# Reshaping a nanobody interface with a phosphotransferase IIA component

The target is the oligo-beta-mannoside-specific phosphotransferase enzyme IIA component from Bacillota.

Target sequence: MAEMTEQEEMQVFELITAAGGAKSTFMEALYKAKEGKYDEAEKLFKEADGYFIQGHHAHAAMIEAEGQGVETTVRLVLAHAEDQLMSAELTKTMVEEMIALYKRIDALEEALEQKKQ

Starting nanobody, numbered sequentially along the chain: QVQLVESGGALVQPGGSLRLSCAASGFTVSKSTIRWYRQAPGKEREWVATILLLSLITAYEDSVKGRFTISRDDARNTVYLQMNSLKPEDTAVYYCAKVTFDYWEGSSIDSWGQGTQVTVSS

Modelled complex:
């Protein structure tokens, strides 16, 4: 059974941590937006995106190395890191769209109130 | 009992440097995500920097990127904020905060420190 190097294990653990941090923080941003706190939501979204970008860069570096002939051993923990990063990417996209929806709902409600004047 | 105690705030001239400390007790700092916030007079508390649990992964607010560095010393159970090239607009009370991640409910702040005053002025 091929063992991951210590460096590979640290890279995978950092990917999982970056993805998990991003997901939790994207969701925090969404719930602030749900409460109408859009400035807080934007700052949280930027923080989460910072974690996501760091994970994405590490992942892209691994893909590029494989394209240059560096062999990468695939273990269950690496597959898990991959699925967590993809989950964070989907979460980012969905949170972005949902915040846009909340803003649109607020604008429509404001327009309805002005119409009643 | 979870506690966070900030220290190292001082009066410093523009362009100067300062290192803040956030000493933790009642929990292991490396197993928690720690954020630094700051609050200038008359303003809302704003996020500054974060260091993620069990890692060296960090994030910074745009206005401090390249000038501030967050780090962790596991042996001392302490998080640091190294502030370089300080500007008058960095004047604020600086707080550290312990963050809990939750997949379903999102991240939240468990605990705040009491704050340490940083003043950047001639």
């Amino acid at each position: 059974m091929a063992e991951m190097t210590e460096q590979e294990e640290m890279q995978v653990f950092e990917l999982i941590t970056a993805a998990g941090g991003a997901k939790s923080t994207f969701m925090e941003a969404l719930y602030k937006a749900k409460e109408g706190k859009y400035d807080e939501a934007e700052k949280l979204f930027k923080e989460a995106d910072g974690y996501f970008i760091q994970g994405h860069h590490a992942h892209a570096a691994m893909i590029e190395a494989e394209g240059q002939g560096v062999e990468t051993t695939v273990r269950l923990v690496l597959a898990h890191a991959e699925d967590q990063l993809m989950s964070a990417e989907l979460t980012k996209t969905m949170v972005e769209e949902m915040i846009a929806l909340y803003k649109r709902i607020d604008a429509l409600e404001e327009a309805l109130e002005q119409k009643k004047q | 009992q979870v506690q966070l105690v900030e220290s190292g705030g001082a009066l410093v001239q523009p362009g100067g440097s300062l290192r803040l400390s956030c000493a933790a007790s009642g929990f292991t700092v490396s197993k928690s995500t720690i954020r630094w916030y700051r609050q200038a007079p008359g303003k809302e508390r704003e996020w500054v920097a974060t260091i993620l649990l069990l890692s060296l992964i960090t994030a910074y607010e745009d206005s401090v990127k390249g000038r501030f560095t967050i780090s962790r010393d596991d042996a001392r159970n302490t998080v640091y904020l190294q502030m370089n090239s300080l500007k008058p607009e960095d004047t604020a009370v600086y707080y550290c905060a312990k963050v809990t991640f939750d997949y379903w409910e999102g991240s939240s702040i468990d605990s705040w420190g009491q704050g340490t005053q940083v003043t950047v002025s001639s």

All structures and all gains or losses in binding described here are computed predictions, untested by experiment.

## CDR3 and its neighbouring loops

The first design carries the CDR3 substitution G106K and comes out far behind the starting nanobody in the prediction. G106 sits in light contact with target S24, M27, E28 and Y31, and with lysine there, no reliable complex emerges. Lysine could in principle pair with target E28, but there may be too little room for it. The starting nanobody remains the template, the best design so far, on which the next is built.

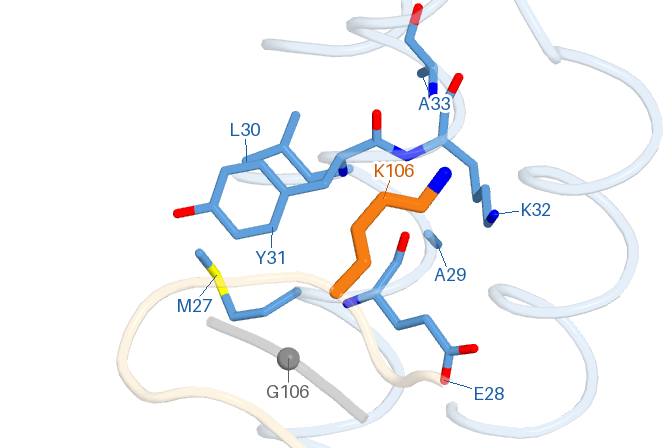
G106K laid onto the template's pose, with the old residue in gray, the new one in orange and target residues including M27, E28 and Y31 in blue. Throughout, dashed lines are the polar contacts of just the one model drawn; a bond that most other predictions lack is treated as absent in the text.

R35I/S55N/F101M also falls far behind in the prediction, with no dependable binding pose. In the template, R35 of CDR1 forms salt bridges with target E28 and E47, S55 of CDR2 rests on target T17, and F101 of CDR3 covers target G21 and S24. Isoleucine cannot pair with a glutamate, which makes R35I a likely cause, though the other substitutions may contribute.

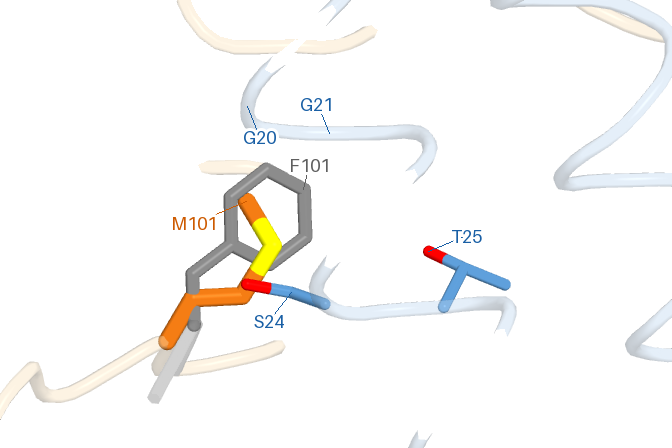
F101M overlaid on the template's pose, beside target G20, G21, S24 and T25.

With L54I/A59H/Y103W, the prediction puts the design far behind the template. The original CDR2 residues L54 and A59 lie against target F13 and Y51, respectively, and Y103 of CDR3 lies against target K23. Histidine and tryptophan add bulk that may be hard to fit, but the variant cannot be placed well enough to check.

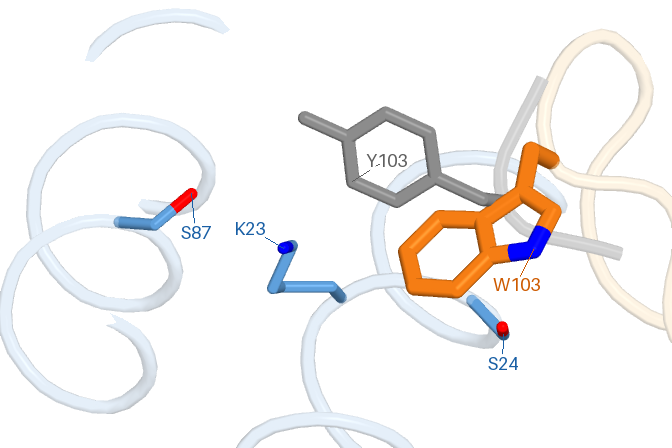
Y103W superimposed on the template's pose, near target K23, S24 and S87.

Next, R35Y/I57N/T58N lands far behind in the prediction, and its position on the target is uncertain. Besides removing the charge of R35, it puts a polar amide in place of CDR2's I57, which nestles among target E14, T17, A18 and Q54. T58 bonds to target Q54 through its backbone, so its side chain plausibly matters less.

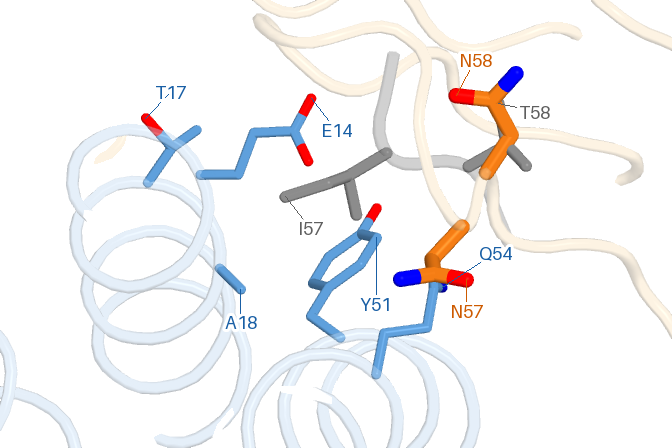
I57N/T58N laid onto the template's pose, with target E14, T17, A18, Y51 and Q54.

## CDR3 along target K23 to Y31

D102N/Y103Q/I109V comes out ahead in the prediction and becomes the template. Where D102 only grazed target S24, N102 makes a backbone hydrogen bond to it. Q103 keeps the tyrosine's packing against target K23, adds a hydrogen bond to that lysine, and bonds to target S24 through its backbone. Position 109 has no lasting contact before or after. Elsewhere, F101 gains packing on target G20, and W104 loses its backbone bond to target Y31. A flexible amide may suit this polar patch better than a ring, but no substitution can be credited alone.

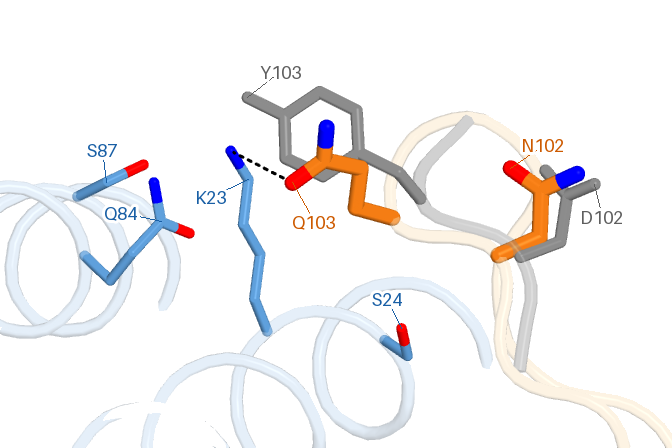
D102N/Y103Q with target K23, S24, Q84 and S87.

Adding S108T moves the design ahead again in the prediction, and it is carried forward. S108 brushes target E28, whereas T108 has no persistent contact, so the benefit seems indirect. W104 now leans on target M27 and recovers its backbone bond to target Y31, while Q103 lets go of target K23 and F101 of target G20. Threonine's branched side chain restricts the backbone and may favor a different loop shape.

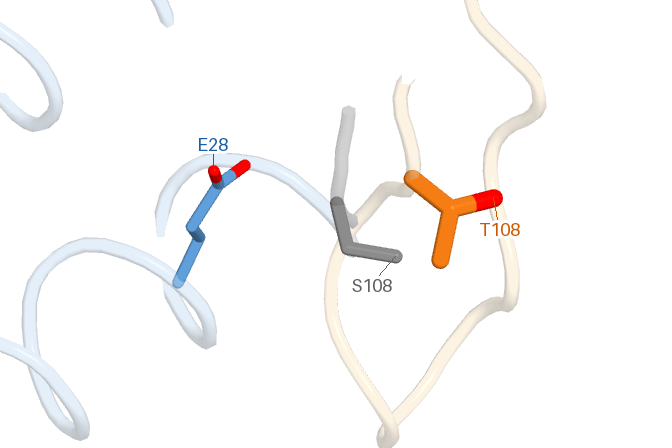
S108T shown with target E28.

## CDR2 between target T17 and Y51

T50V/L52R/W104L trails the new template by a wide margin in the prediction and yields no credible pose. In CDR2, the hydroxyl-bearing T50 hydrogen-bonds to target E47 and Y51, and L52 fits against target T17 and Y51. Valine lacks that hydroxyl, and arginine brings a long, charged chain to a packing site. In CDR3, leucine offers less surface than W104 spreads over target K23 and M27. Any of these could be responsible.

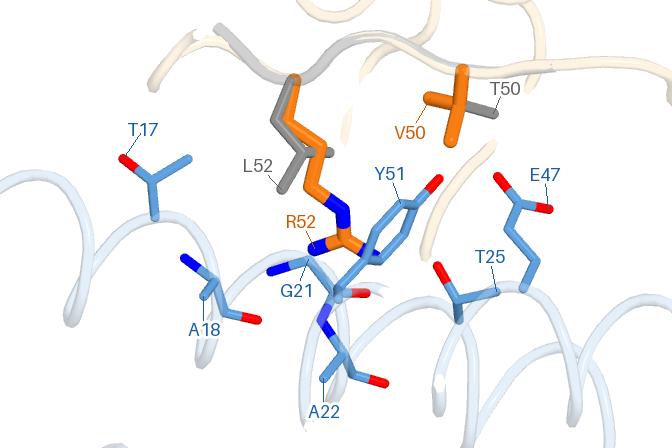
T50V/L52R overlaid on the template's pose, among target residues including T17, G21, E47 and Y51.

S55R alone is enough to put a design far behind in the prediction. The serine only skims target E14 and T17, yet with arginine the complex can no longer be modelled with confidence. A nearby glutamate does not guarantee a salt bridge, and this turn of CDR2 may simply not accommodate so large a residue.

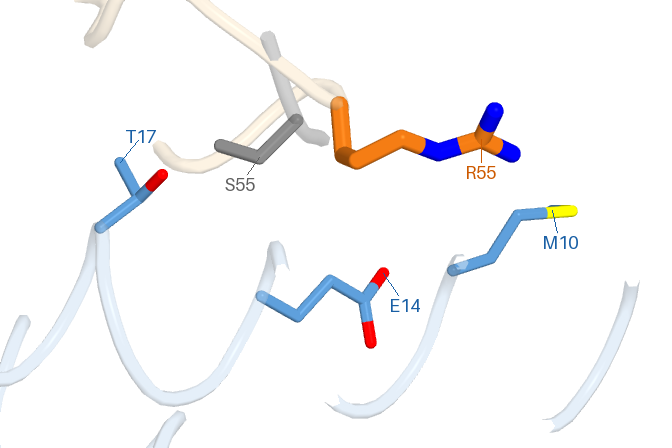
S55R beside target M10, E14 and T17.

The design with T58L/A59N/Q103K comes out behind in the prediction. L58 retains the backbone bond to target Q54. N59 hydrogen-bonds to the backbone of target E47 and lies against target G50 and Y51, where alanine offered packing alone. However, K103 brings a positive charge close to target K23, R35 loses its salt bridge to target E28, and L52 and I57 slip off target Y51. These costs appear to outweigh the gains, including new contacts from L56 to target E14.

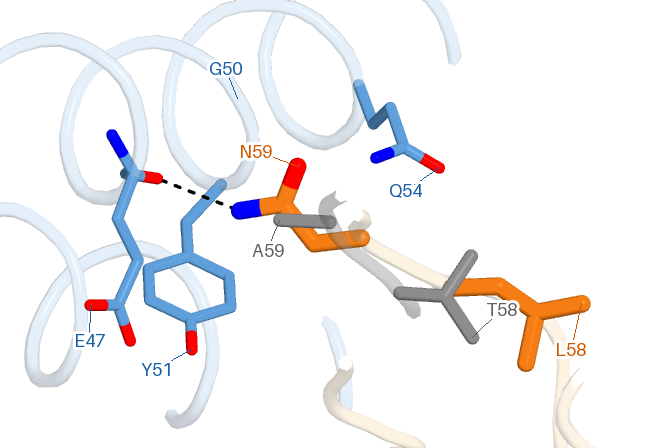
T58L/A59N with target E47, G50, Y51 and Q54.

For R35E/S55G/I57F, the predicted result is far behind the template, with no trustworthy pose. Reversing the charge of R35 would set a glutamate against its former partners, target E28 and E47, so repulsion is a reasonable suspect. The design also removes the lightly touching S55 side chain and puts a rigid ring where I57 meets target E14, A18, Y51 and Q54.

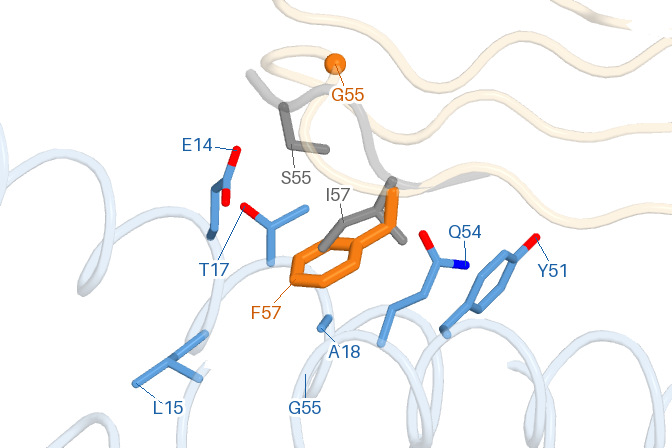
S55G/I57F superimposed on the template's pose, near target residues including E14, T17, A18, Y51 and Q54.

## CDR2 and CDR3 along target E14 to E28

F101Q/N102T/E105Y ends up behind in the prediction. Q101 trades the phenylalanine's packing on target G21 for a hydrogen bond to target S24, while T102 and Y105 remain as marginal as their predecessors, at target S24 and Y31 respectively. S107 exchanges its hydrogen bond to target E28 for a backbone bond with target S24, and CDR2 loses packing on target E47 and Q54. These mixed changes point to no single cause.

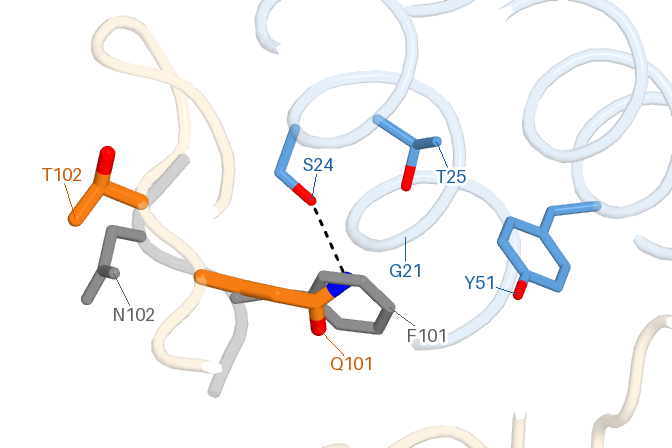
F101Q/N102T with target G21, S24, T25 and Y51.

Tried by itself, S55G leaves the design behind in the prediction. Glycine gives up the serine's faint contact with target E14 and T17. L56 picks up target E14 and Q103 regains target K23, but A59 loses its packing on target E47, W104 its packing on target M27, and S107 its bond to target E28. Glycine may make the loop too flexible. Together with S55R, this suggests a preference for a small side chain over a large one or none.

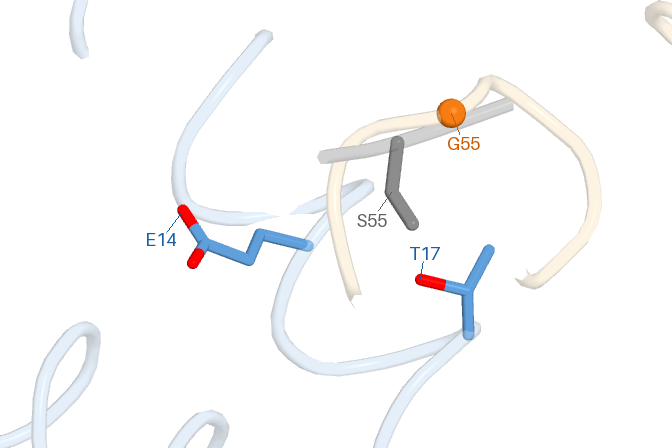
S55G next to target E14 and T17.

The prediction places L53N/G106E/S107R behind the template. N53 replaces the leucine's packing on target T17 with a backbone hydrogen bond. Where S107 hydrogen-bonded to target E28, R107 forms salt bridges with target E28 and E47 and bonds to target T25. But R35 loses target E28, T50 loses its bond to target E47, and framework E46 loses its salt bridge to target K43. The new arginine may be competing for partners already in use, while E106, unlike glycine, puts a negative charge against target E28.

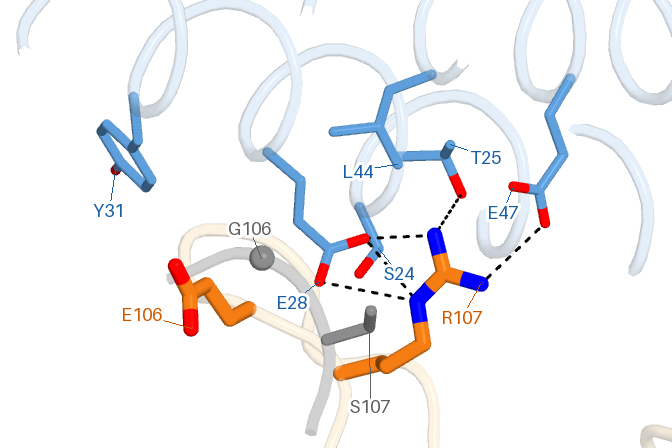
G106E/S107R among target residues including T25, E28, Y31 and E47.

The conservative substitution L52V comes out far behind in the prediction. Like leucine, valine rests on target T17 and Y51. Farther away, W104 leaves target M27, and S107 swaps its bond to target E28 for a backbone bond with target S24. The contacts do not explain so large a drop, although the shorter side chain may fill the space less well.

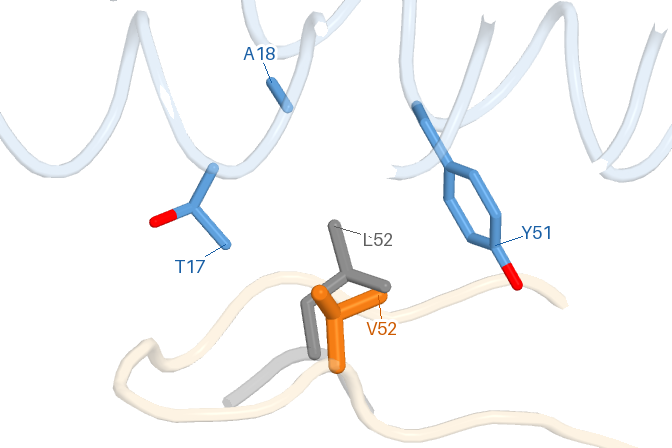
L52V with target T17, A18 and Y51.

L54G/F101P/E105R pulls ahead in the prediction and becomes the template. Position 54 makes no stable contact as either leucine or glycine. P101 merely brushes target S24, where phenylalanine covered target G21 and S24, and R105 lightly touches target M27 as well as the target Y31 that glutamate grazed. Meanwhile, L52 gains packing on target G21, and S55 and I57 on target T17, at the cost of T50's bond to target Y51 and some packing on target E47 and Q54. Removing bulk may let CDR2 settle against the helix, and arginine may suit the acidic target, but these effects cannot be separated.

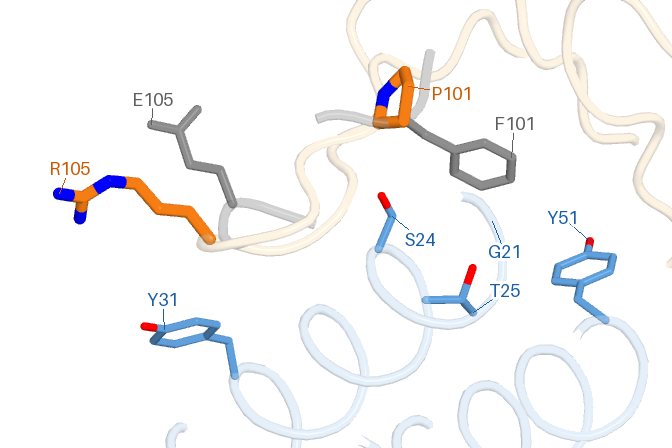
F101P/E105R with target G21, S24, T25, Y31 and Y51.

## The centre of the site, around target S24

On this template, L52F/G106D/S107D drops far behind in the prediction and finds no convincing pose. Phenylalanine may be too large for the space L52 occupies among target T17, G21 and Y51. G106 lies near target E28 and S107 presses against it, so aspartates at these positions would probably be repelled.

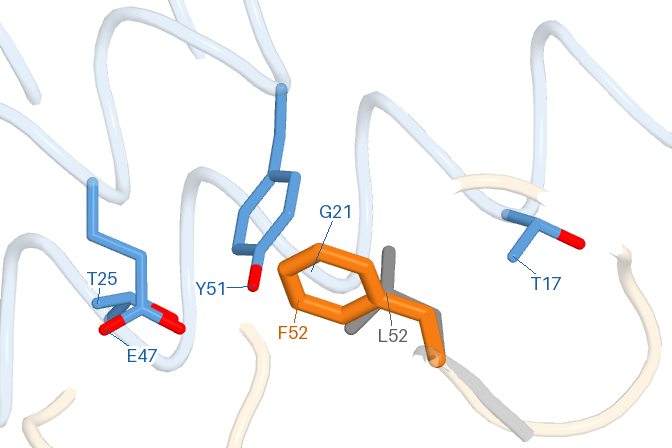
L52F laid onto the template's pose, with target T17, G21, T25, E47 and Y51.

R35G/T50M/N102K likewise comes out far behind in the prediction, its placement unresolved. Glycine cannot make R35's salt bridges to target E28 and E47, and methionine lacks the hydroxyl of T50, which bonds to target E47. Lysine replaces N102 at target S24, where it could also bring a like charge toward target K23.

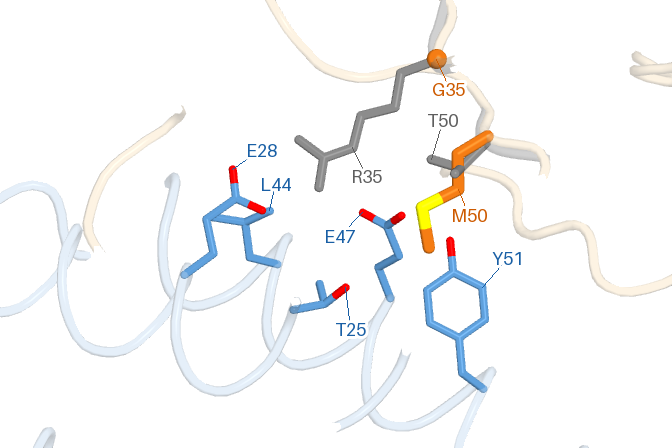
R35G/T50M overlaid on the template's pose, near target T25, E28, L44, E47 and Y51.

With N102G alone, the design falls far behind in the prediction. The backbone hydrogen bond to target S24 fades to a glancing contact, and neighbouring Q103 loses its hold on target G20 and K23, although W104 regains target M27 and Y31. Glycine has the backbone atoms needed for that bond, so the asparagine side chain probably helps by shaping the loop.

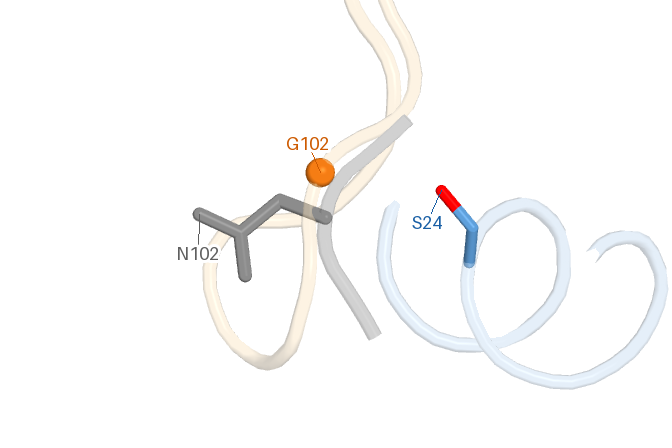
N102G beside target S24.

## The interface as a whole

The best design carries L54G/F101P/D102N/Y103Q/E105R/S108T/I109V. It comes out far ahead of the starting nanobody in the prediction, and its interface is modelled with moderate confidence.

Final sequence: QVQLVESGGALVQPGGSLRLSCAASGFTVSKSTIRWYRQAPGKEREWVATILLGSLITAYEDSVKGRFTISRDDARNTVYLQMNSLKPEDTAVYYCAKVTPNQWRGSTVDSWGQGTQVTVSS

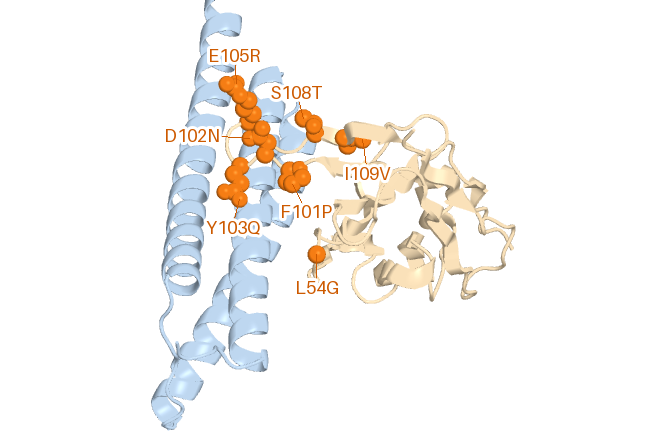
The final complex, with the target in pale blue, the nanobody in pale orange and the side chains that differ from the start as orange spheres.

The predictions favor arginine at binder position 35, paired with target E28 and E47, and threonine at 50, bonded to target E47 and resting on target Y51. Every design replacing either falls far behind, although always with other substitutions present. The framework adds a salt bridge from E46 to target K43 and packing from W47 on target E47.

In CDR2, they favor aliphatic side chains at 52 and 57 against target T17 and Y51, specifically leucine at 52, where even valine is costly. Small residues appear to suit 55 and 59, with serine preferred over glycine or arginine at 55, while 58 reaches target Q54 through its backbone.

In CDR3, they favor a loop whose backbone bonds to target S24 from N102, Q103 and S107, with a neutral amide at 103 meeting target K23 and glycine kept at 106. T108 helps without a steady contact, and G54, P101 and R105 are favored as a group despite making little contact themselves.

The predictions argue against acidic residues facing target E28 and E47, positive charge beside target K23, bulky side chains at binder positions 55 and 106, glycine at 102, and new contacts gained at the expense of R35's salt bridges.